# Side-chain replacements in a nanobody against a lactoylglutathione lyase-related protein

The starting design was a 124-residue nanobody (VHH), modelled against a patch of strands and loops on a predicted enzyme related to lactoylglutathione lyase, from Pseudomonadota. All structures and outcomes described here were computed, and none was measured in an experiment.

Target sequence, possibly one domain of the protein: MSQHEKLNYVEFGSTDLSATKAFFKAVFGWTFTDYGDQYTAFENQGLDGGFYQSDKVNTVENGGALLVLYSDSLAMTYDKVVNNGGTIVQDTFEFPGGYRFHFTEPSGNEFAVWSKTNS

Starting binder: EVQVVESGGGLVQPGGSLRLSCAASGFPSSFRIFMMAWYRQAPGNQHERVAIIFQFGPIHYRDSVKGRFTISRDNAKNTGYLQMNSLKSEDTAVYYCATILVNEENPKDYSEYWGQGTQVTVSS

The predicted pose of the binder on its target:
């Protein structure tokens, strides 16, 4: 799995680890390993990664990297985000390769989802 | 048996400095220290996190100590440090070190350990 000098791991702060875990479990089916109450790890979601308890979160406005998930059905994923405590921060727009929206998960970290179609 | 031992506390005047140490020992070579954190507790108050350092690099400080305290770790010695500068009377507390040890061969095999605490008193 690990390859020399390739991206291997991603980390985010979260102001509420429990809420962040619940969101990613419900929307994207992620599972987590909790290392105490200050860190939770996920694996096999395109990268391995973790969330740590912090007052700071990752947003595009603050110069953070944008991680973009793919979905076969943008509308279904959009609804799951909204119905599970996510907030849409940039509503669905078209780009040359498809459609995309941005959201923040309950603690405030910004992500995007893209799909080839808006359906 | 795993031991976590703090040292370096004491009495200091306002504006002074102290360096706390947190030594972890007694665990198998397949384990590593994933996280070290310093907490403190003043009489009548709850524990509060002062600083935390993770194996992969993130360091976080409580706002009231940022710029005055520095957390670090020496993995070869299994020891963490809290350098406390510009100490104030409000920093008076028992300081505790907490560690998370993770088994590299089975990362779901992990445990948390706390030291007994070391007293820091800032008094003129």
């Amino acid at each position: 799995m690990s390859q020399h000098e390739k991206l291997n791991y991603v980390e985010f702060g979260s102001t509420d680890l429990s809420a962040t875990k619940a969101f990613f479990k419900a929307v994207f089916g992620w599972t987590f390993t909790d290392y105490g109450d200050q860190y939770t790890a996920f694996e096999n979601q395109g990268l391995d990664g973790g969330f740590y308890q912090s007052d700071k979160v990752n947003t595009v406005e603050n110069g953070g990297a944008l991680l973009v998930l793919y979905s076969d059905s943008l509308a279904m994923t959009y609804d799951k985000v909204v119905n599970n405590g996510g907030t849409i921060v940039q509503d669905t727009f078209e780009f040359p390769g498809g459609y995309r929206f941005h959201f923040t998960e309950p603690s405030g970290n910004e992500f995007a989802v893209w799909s080839k179609t808006n359906s | 048996e795993v031991q976590v031992v703090e040292s370096g506390g004491g009495l200091v005047q306002p504006g002074g400095s102290l360096r706390l140490s947190c030594a972890a020992s007694g665990f198998p070579s397949s384990f590593r220290i994933f996280m070290m954190a310093w907490y403190r507790q003043a009489p009548g108050n709850q524990h509060e996190r002062v600083a935390i350092i993770f194996q992969f690099g993130p360091i976080h400080y409580r706002d009231s100590v940022k710029g005055r305290f520095t957390i670090s770790r020496d993995n070869a010695k299994n020891t963490g440090y809290l350098q406390m500068n510009s100490l104030k009377s409000e920093d008076t507390a028992v300081y505790y070190c907490a560690t998370i040890l993770v088994n590299e061969e089975n990362p779901k095999d992990y445990s948390e350990y706390w030291g007994q605490g070391t007293q820091v008193t800032v008094s003129s």

Residues are numbered sequentially along each chain, without an antibody numbering scheme.

The binder's CDR3 lay along the target loop containing Thr33, Asp34 and Tyr35, with binder Ile100, Val102 and Tyr110 gathered around that tyrosine. From CDR1, Phe34 touched target Tyr35 and Tyr39. CDR2 covered target Gln38 and the strand residues Tyr9, Tyr39 and Tyr52, while Arg49 of the binder's framework hydrogen-bonded to Gln38. Each step was made on the running best, initially this design, and compared with it.

## CDR1, CDR2 and the target's tyrosines

Step 1, Met35Leu in CDR1, left predicted binding essentially unchanged, and the starting design was kept. Methionine had only grazed target Gln38, and leucine made similarly faint contact with target Tyr35 and Tyr39. Neither hydrophobic side chain engaged the surface much, which probably explains the tie.

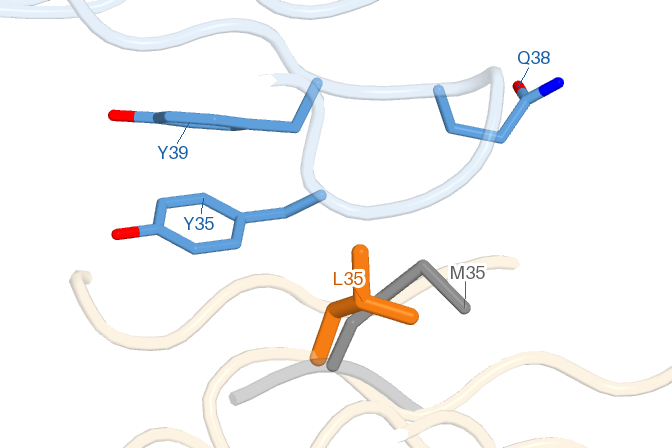
Met35Leu near target Tyr35, Gln38 and Tyr39, with the old side chain in gray, the new one in orange and target residues in blue. Each close-up shows one of several predicted models, with close polar atoms joined by dashes; some don't hold up in repeat predictions, and the text doesn't count them.

Step 2 combined His60Asn/Ile100Arg, in CDR2 and CDR3, and gave a large predicted loss. His60 had rested against target Tyr52 and Ile100 against target Tyr35, but the variant could not be placed reliably, so its contacts were unknown. Putting a charge into the hydrophobic group around Tyr35 may have been costly, although either replacement could have been responsible. Both were dropped.

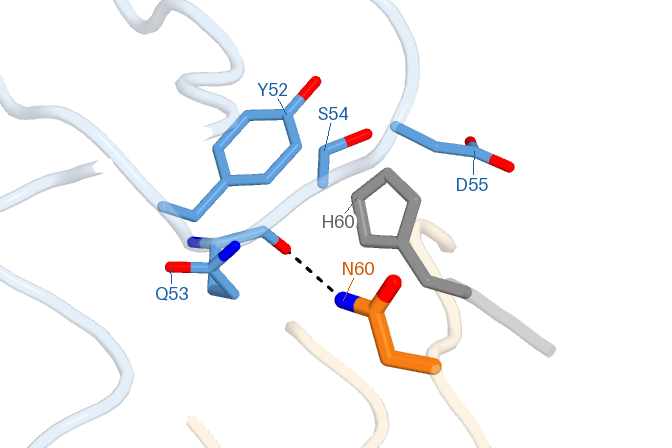
His60Asn with target Tyr52, Gln53, Ser54 and Asp55.

In step 3, Pro58Ala in CDR2 was predicted to stabilize the complex, and the variant became the running best. Alanine sat against target Tyr52 as proline had. The differences lay elsewhere: binder Gln55 gained hydrogen bonds to target Tyr9 and Tyr39, binder Lys66 formed a salt bridge with target Asp55, and binder His60 came away from Tyr52. Proline restricts the backbone, so removing it may have let the loop settle more favorably.

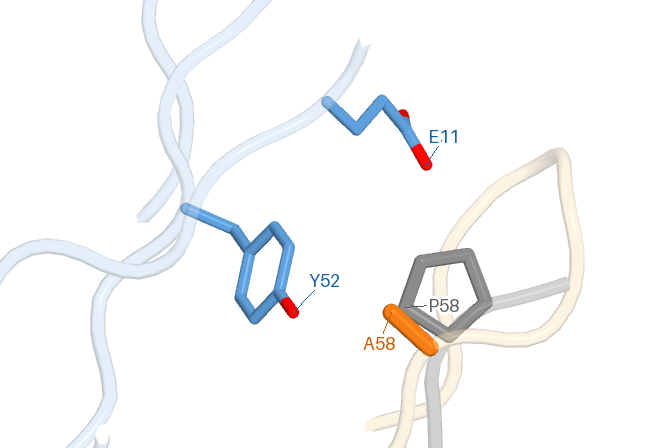
Pro58Ala beside target Glu11 and Tyr52.

Step 4, Phe34Leu/Met35Trp in CDR1, brought a predicted gain, and both replacements were carried forward. Leu34 preserved the packing on target Tyr35 and Tyr39. Where Met35 had no consistent partner, Trp35 hydrogen-bonded to the backbone of target Tyr35, a role that suits the indole NH. Binder Arg49 traded its hydrogen bond to target Gln38 for a salt bridge with Asp37, binder His60 bonded to target Asp55, and binder Gln55 let go of target Tyr9. The tryptophan's bond was a plausible contributor, but this step could not divide the credit.

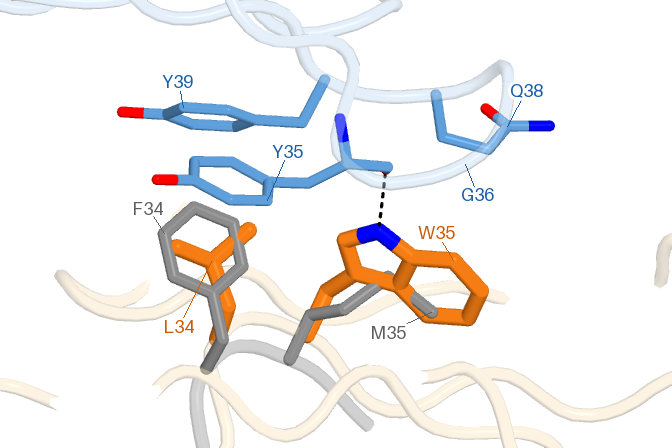
Phe34Leu/Met35Trp with target Tyr35, Gly36, Gln38 and Tyr39.

## CDR2 across the strands and the adjoining loop

With Gln55Ile in step 5, the nanobody was predicted to bind more weakly, so glutamine stayed. In the running best, its amide hydrogen-bonded to target Glu11 and Tyr39. Isoleucine, whose side chain cannot make such bonds, found no lasting contact, and neighboring Phe56 lost its packing on target Tyr9. New contacts around target Asp37 and Gln38 apparently did not compensate.

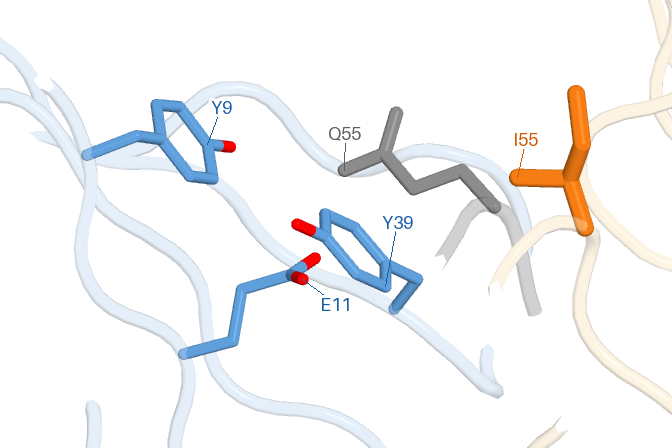
Gln55Ile with target Tyr9, Glu11 and Tyr39.

Step 6 changed the next CDR2 residue, Phe56Leu, for a predicted loss, and was not kept. The phenyl ring had spanned target Tyr9 and Glu11, whereas leucine reached only Glu11. Hydrophobicity alone seemed insufficient here, perhaps because it took a broad ring to meet the tyrosine.

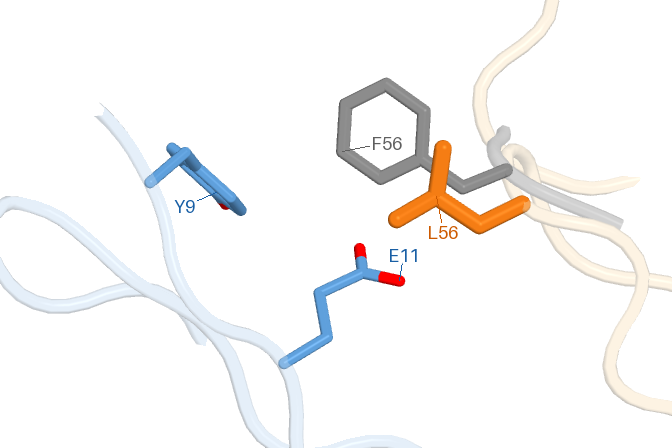
Phe56Leu beside target Tyr9 and Glu11.

Phe54Ser, step 7, was predicted to destabilize the complex severely and was discarded. This CDR2 phenylalanine had nestled among target Gln38, Tyr39 and Tyr52. Serine offered a hydrogen bond to target Glu11 but gave up all that packing, and binder Gln55 lost its bonds to target Glu11 and Tyr39. The ring probably both filled the middle of the interface and helped position its neighbor.

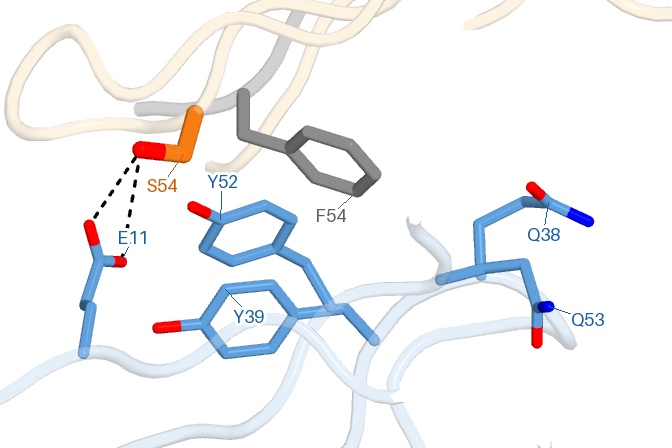
Phe54Ser with target Glu11, Gln38, Tyr39, Tyr52 and Gln53.

Step 8 paired Ala58Trp/Glu112Thr, in CDR2 and CDR3, and the predicted loss was large, leaving the running best unchanged. Trp58 still touched target Tyr52 and added a hydrogen bond to Glu11, while binder Gln55 again lost both its partners. Binder Glu112 had only brushed target Gly36, and threonine had no persistent contact. Crowding of Gln55 by the bulky indole was a reasonable explanation, though neither replacement was tested alone.

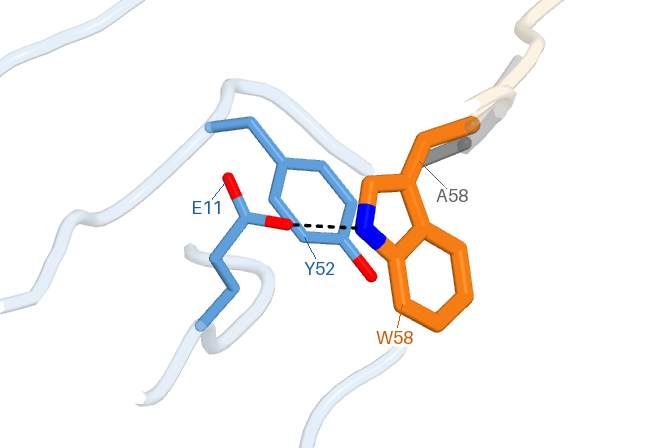
Ala58Trp beside target Glu11 and Tyr52.

Step 9 introduced His60Asp in CDR2, and this variant, predicted to bind more tightly, became the running best. Histidine had leaned on target Ser54 and hydrogen-bonded to Asp55. Aspartate both packed against Ser54 and hydrogen-bonded to it. Target Gln38 also gained packing from binder Trp35 and hydrogen bonds from the binder's framework residues Tyr39 and Arg49, the latter giving up its salt bridge to target Asp37. Together these contacts seemingly outweighed the cost of placing a negative charge near target Asp55.

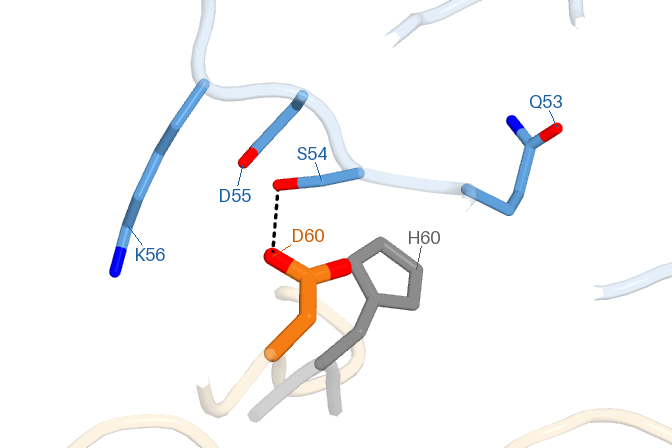
His60Asp with target Gln53, Ser54, Asp55 and Lys56.

## Around target Tyr35, Gln38 and Ser54

A predicted loss followed Leu34Val in step 10, so CDR1 kept its leucine. Valine still touched target Tyr35 and Tyr39, and the local contacts did not explain the result. Farther away, binder Asp60 lost its hold on target Ser54, and binder Arg49 lost a hydrogen bond that it made to the backbone of target Gln53 in the running best. The shorter, beta-branched side chain may have shifted how the nanobody sat.

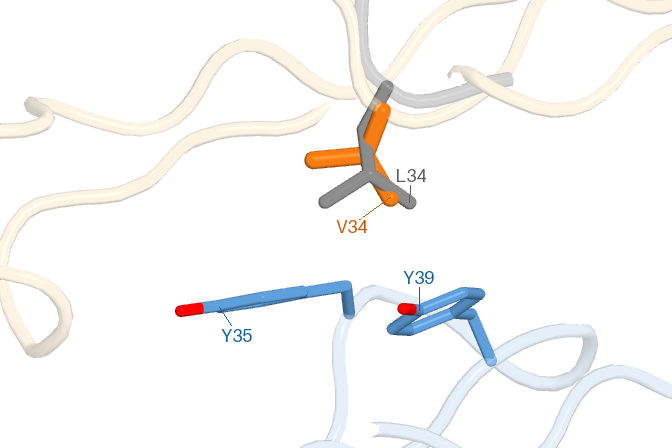
Leu34Val beside target Tyr35 and Tyr39.

In step 11, the CDR2 variant Ile52Leu was predicted to bind far more weakly and was set aside. Both isomers lay against target Gln38, but with leucine the hydrogen bonds from binder Arg49 to target Gln53 and from binder Asp60 to target Ser54 disappeared. Moving the branch point might have disturbed a close fit, although the contacts hardly accounted for so large an effect.

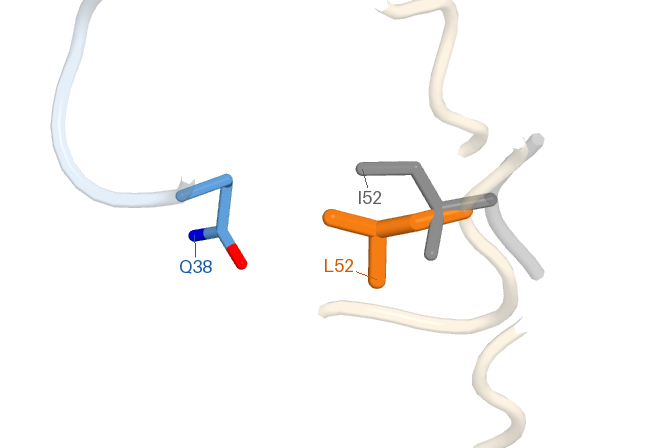
Ile52Leu next to target Gln38.

Step 12, Trp35Thr in CDR1, was predicted to destabilize the complex, and tryptophan was retained. Threonine replaced neither the hydrogen bond to the backbone of target Tyr35 nor the packing on Gln38, presumably because it was too short. The binder's links to target Gln53 and Ser54 went as well. This single replacement supported a role for Trp35 itself, without showing whether Phe34Leu had also helped in step 4.

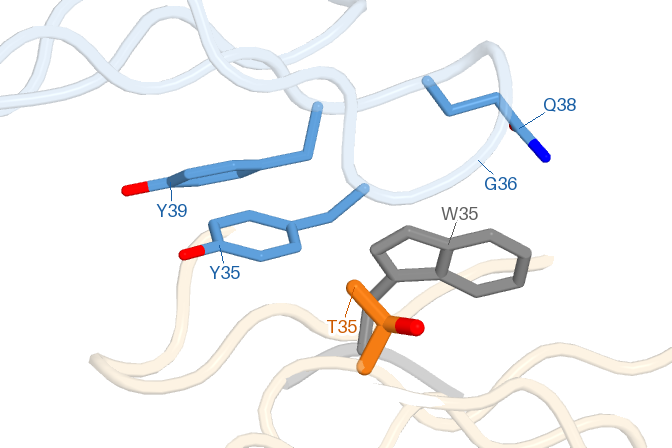
Trp35Thr with target Tyr35, Gly36, Gln38 and Tyr39.

Tyr110Trp in CDR3, step 13, made no appreciable difference to predicted binding, and tyrosine remained. Both residues hydrogen-bonded to the backbone of target Asp34 and covered Asp34 and Tyr35. Tryptophan exchanged contact with target Thr33 for contact with Gly36, suggesting that either large aromatic could lie along this loop.

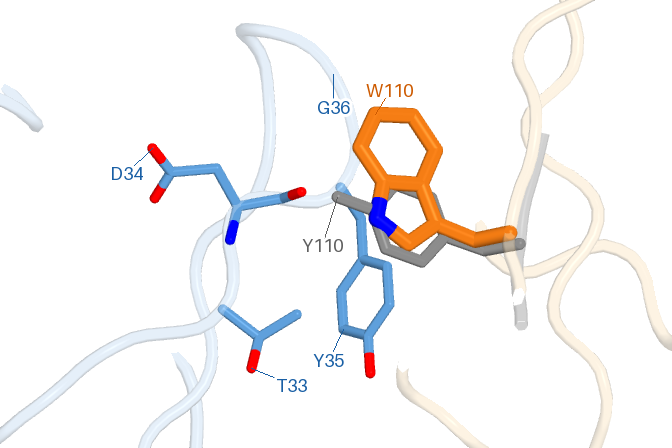
Tyr110Trp with target Thr33, Asp34, Tyr35 and Gly36.

Step 14 made Trp35Arg/Asp60Gly, in CDR1 and CDR2, and produced a large predicted loss, so neither was adopted. No dependable binding arrangement emerged for the variant. It lacked both the indole that had met target Tyr35 and Gln38 and the carboxylate that had met Ser54. Removing two separate footholds may have been too much, but their shares could not be separated.

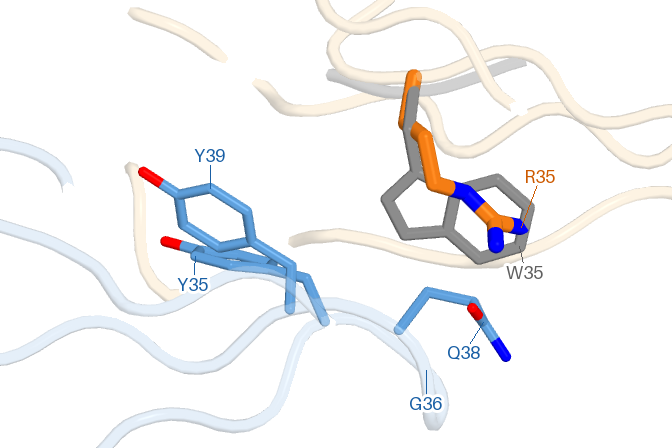
Trp35Arg, with the variant overlaid on the earlier design's pose, near target Tyr35, Gly36, Gln38 and Tyr39.

For step 15, Ile52Val in CDR2, the result was a predicted loss, and isoleucine stayed. Valine, one carbon smaller, only skimmed target Gln38, and the binder's hydrogen bonds to target Gln53 and Ser54 were lost again. The setback was milder than with leucine, which suggested that beta branching mattered here and that isoleucine's extra reach completed the fit.

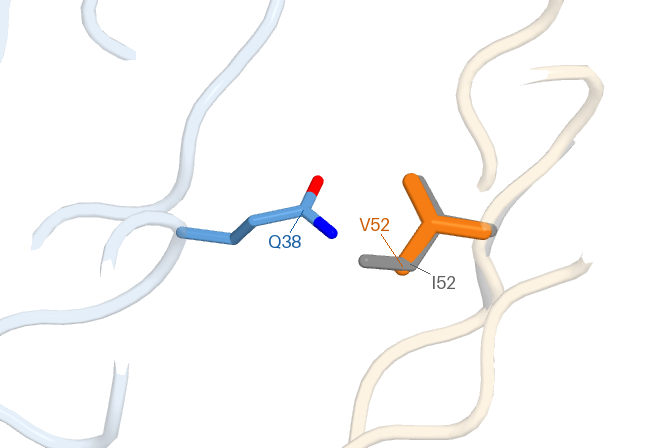
Ile52Val next to target Gln38.

Step 16, Asp60Tyr in CDR2, was predicted to destabilize the complex and was not carried forward. Tyrosine lay against target Ser54 and Asp55 and removed the close pairing of negative charges. However, the hydrogen bond to Ser54 was gone, as was the one from binder Arg49 to target Gln53. A short, well-placed acceptor appeared to be worth more than added packing or relief from repulsion.

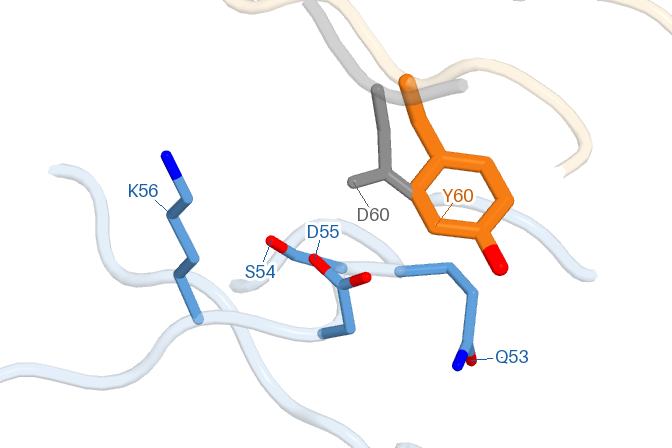
Asp60Tyr with target Gln53, Ser54, Asp55 and Lys56.

## The whole interface

The best design overall came from step 9 and carried Phe34Leu/Met35Trp/Pro58Ala/His60Asp. It was predicted to bind far more tightly than the start, and its interface was modelled with confidence.

Final binder: EVQVVESGGGLVQPGGSLRLSCAASGFPSSFRILWMAWYRQAPGNQHERVAIIFQFGAIDYRDSVKGRFTISRDNAKNTGYLQMNSLKSEDTAVYYCATILVNEENPKDYSEYWGQGTQVTVSS

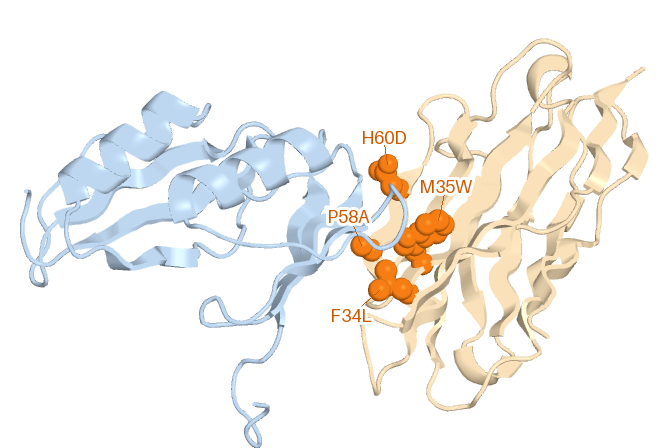
The final complex, with the target in pale blue, the binder in pale orange and the side chains that differ from the start as orange spheres.

On the target's strands, the predictions favored a CDR2 with aromatic rings on either side of a polar residue: Phe54 against target Gln38, Tyr39 and Tyr52, Gln55 bonding to target Glu11 and Tyr39, and Phe56 over target Tyr9 and Glu11. Nearby, at binder position 58, alanine was preferred to proline.

Around target Tyr35, they favored leucine over valine at binder position 34, tryptophan at 35 to reach the target backbone, and either tyrosine or tryptophan at 110. Binder Ile100 and Val102 added hydrophobic packing, though neither was varied alone. Target Gln38 was best met by isoleucine at binder position 52, supported by hydrogen bonds from framework Tyr39 and Arg49, and target Ser54 by aspartate at position 60.

The predictions argued against shrinking the CDR2 aromatics, making position 55 hydrophobic, or assuming that a conservative replacement at 52 would be harmless. Arginine at 35 or 100 and tryptophan at 58 also looked risky, although each was seen only alongside a second replacement.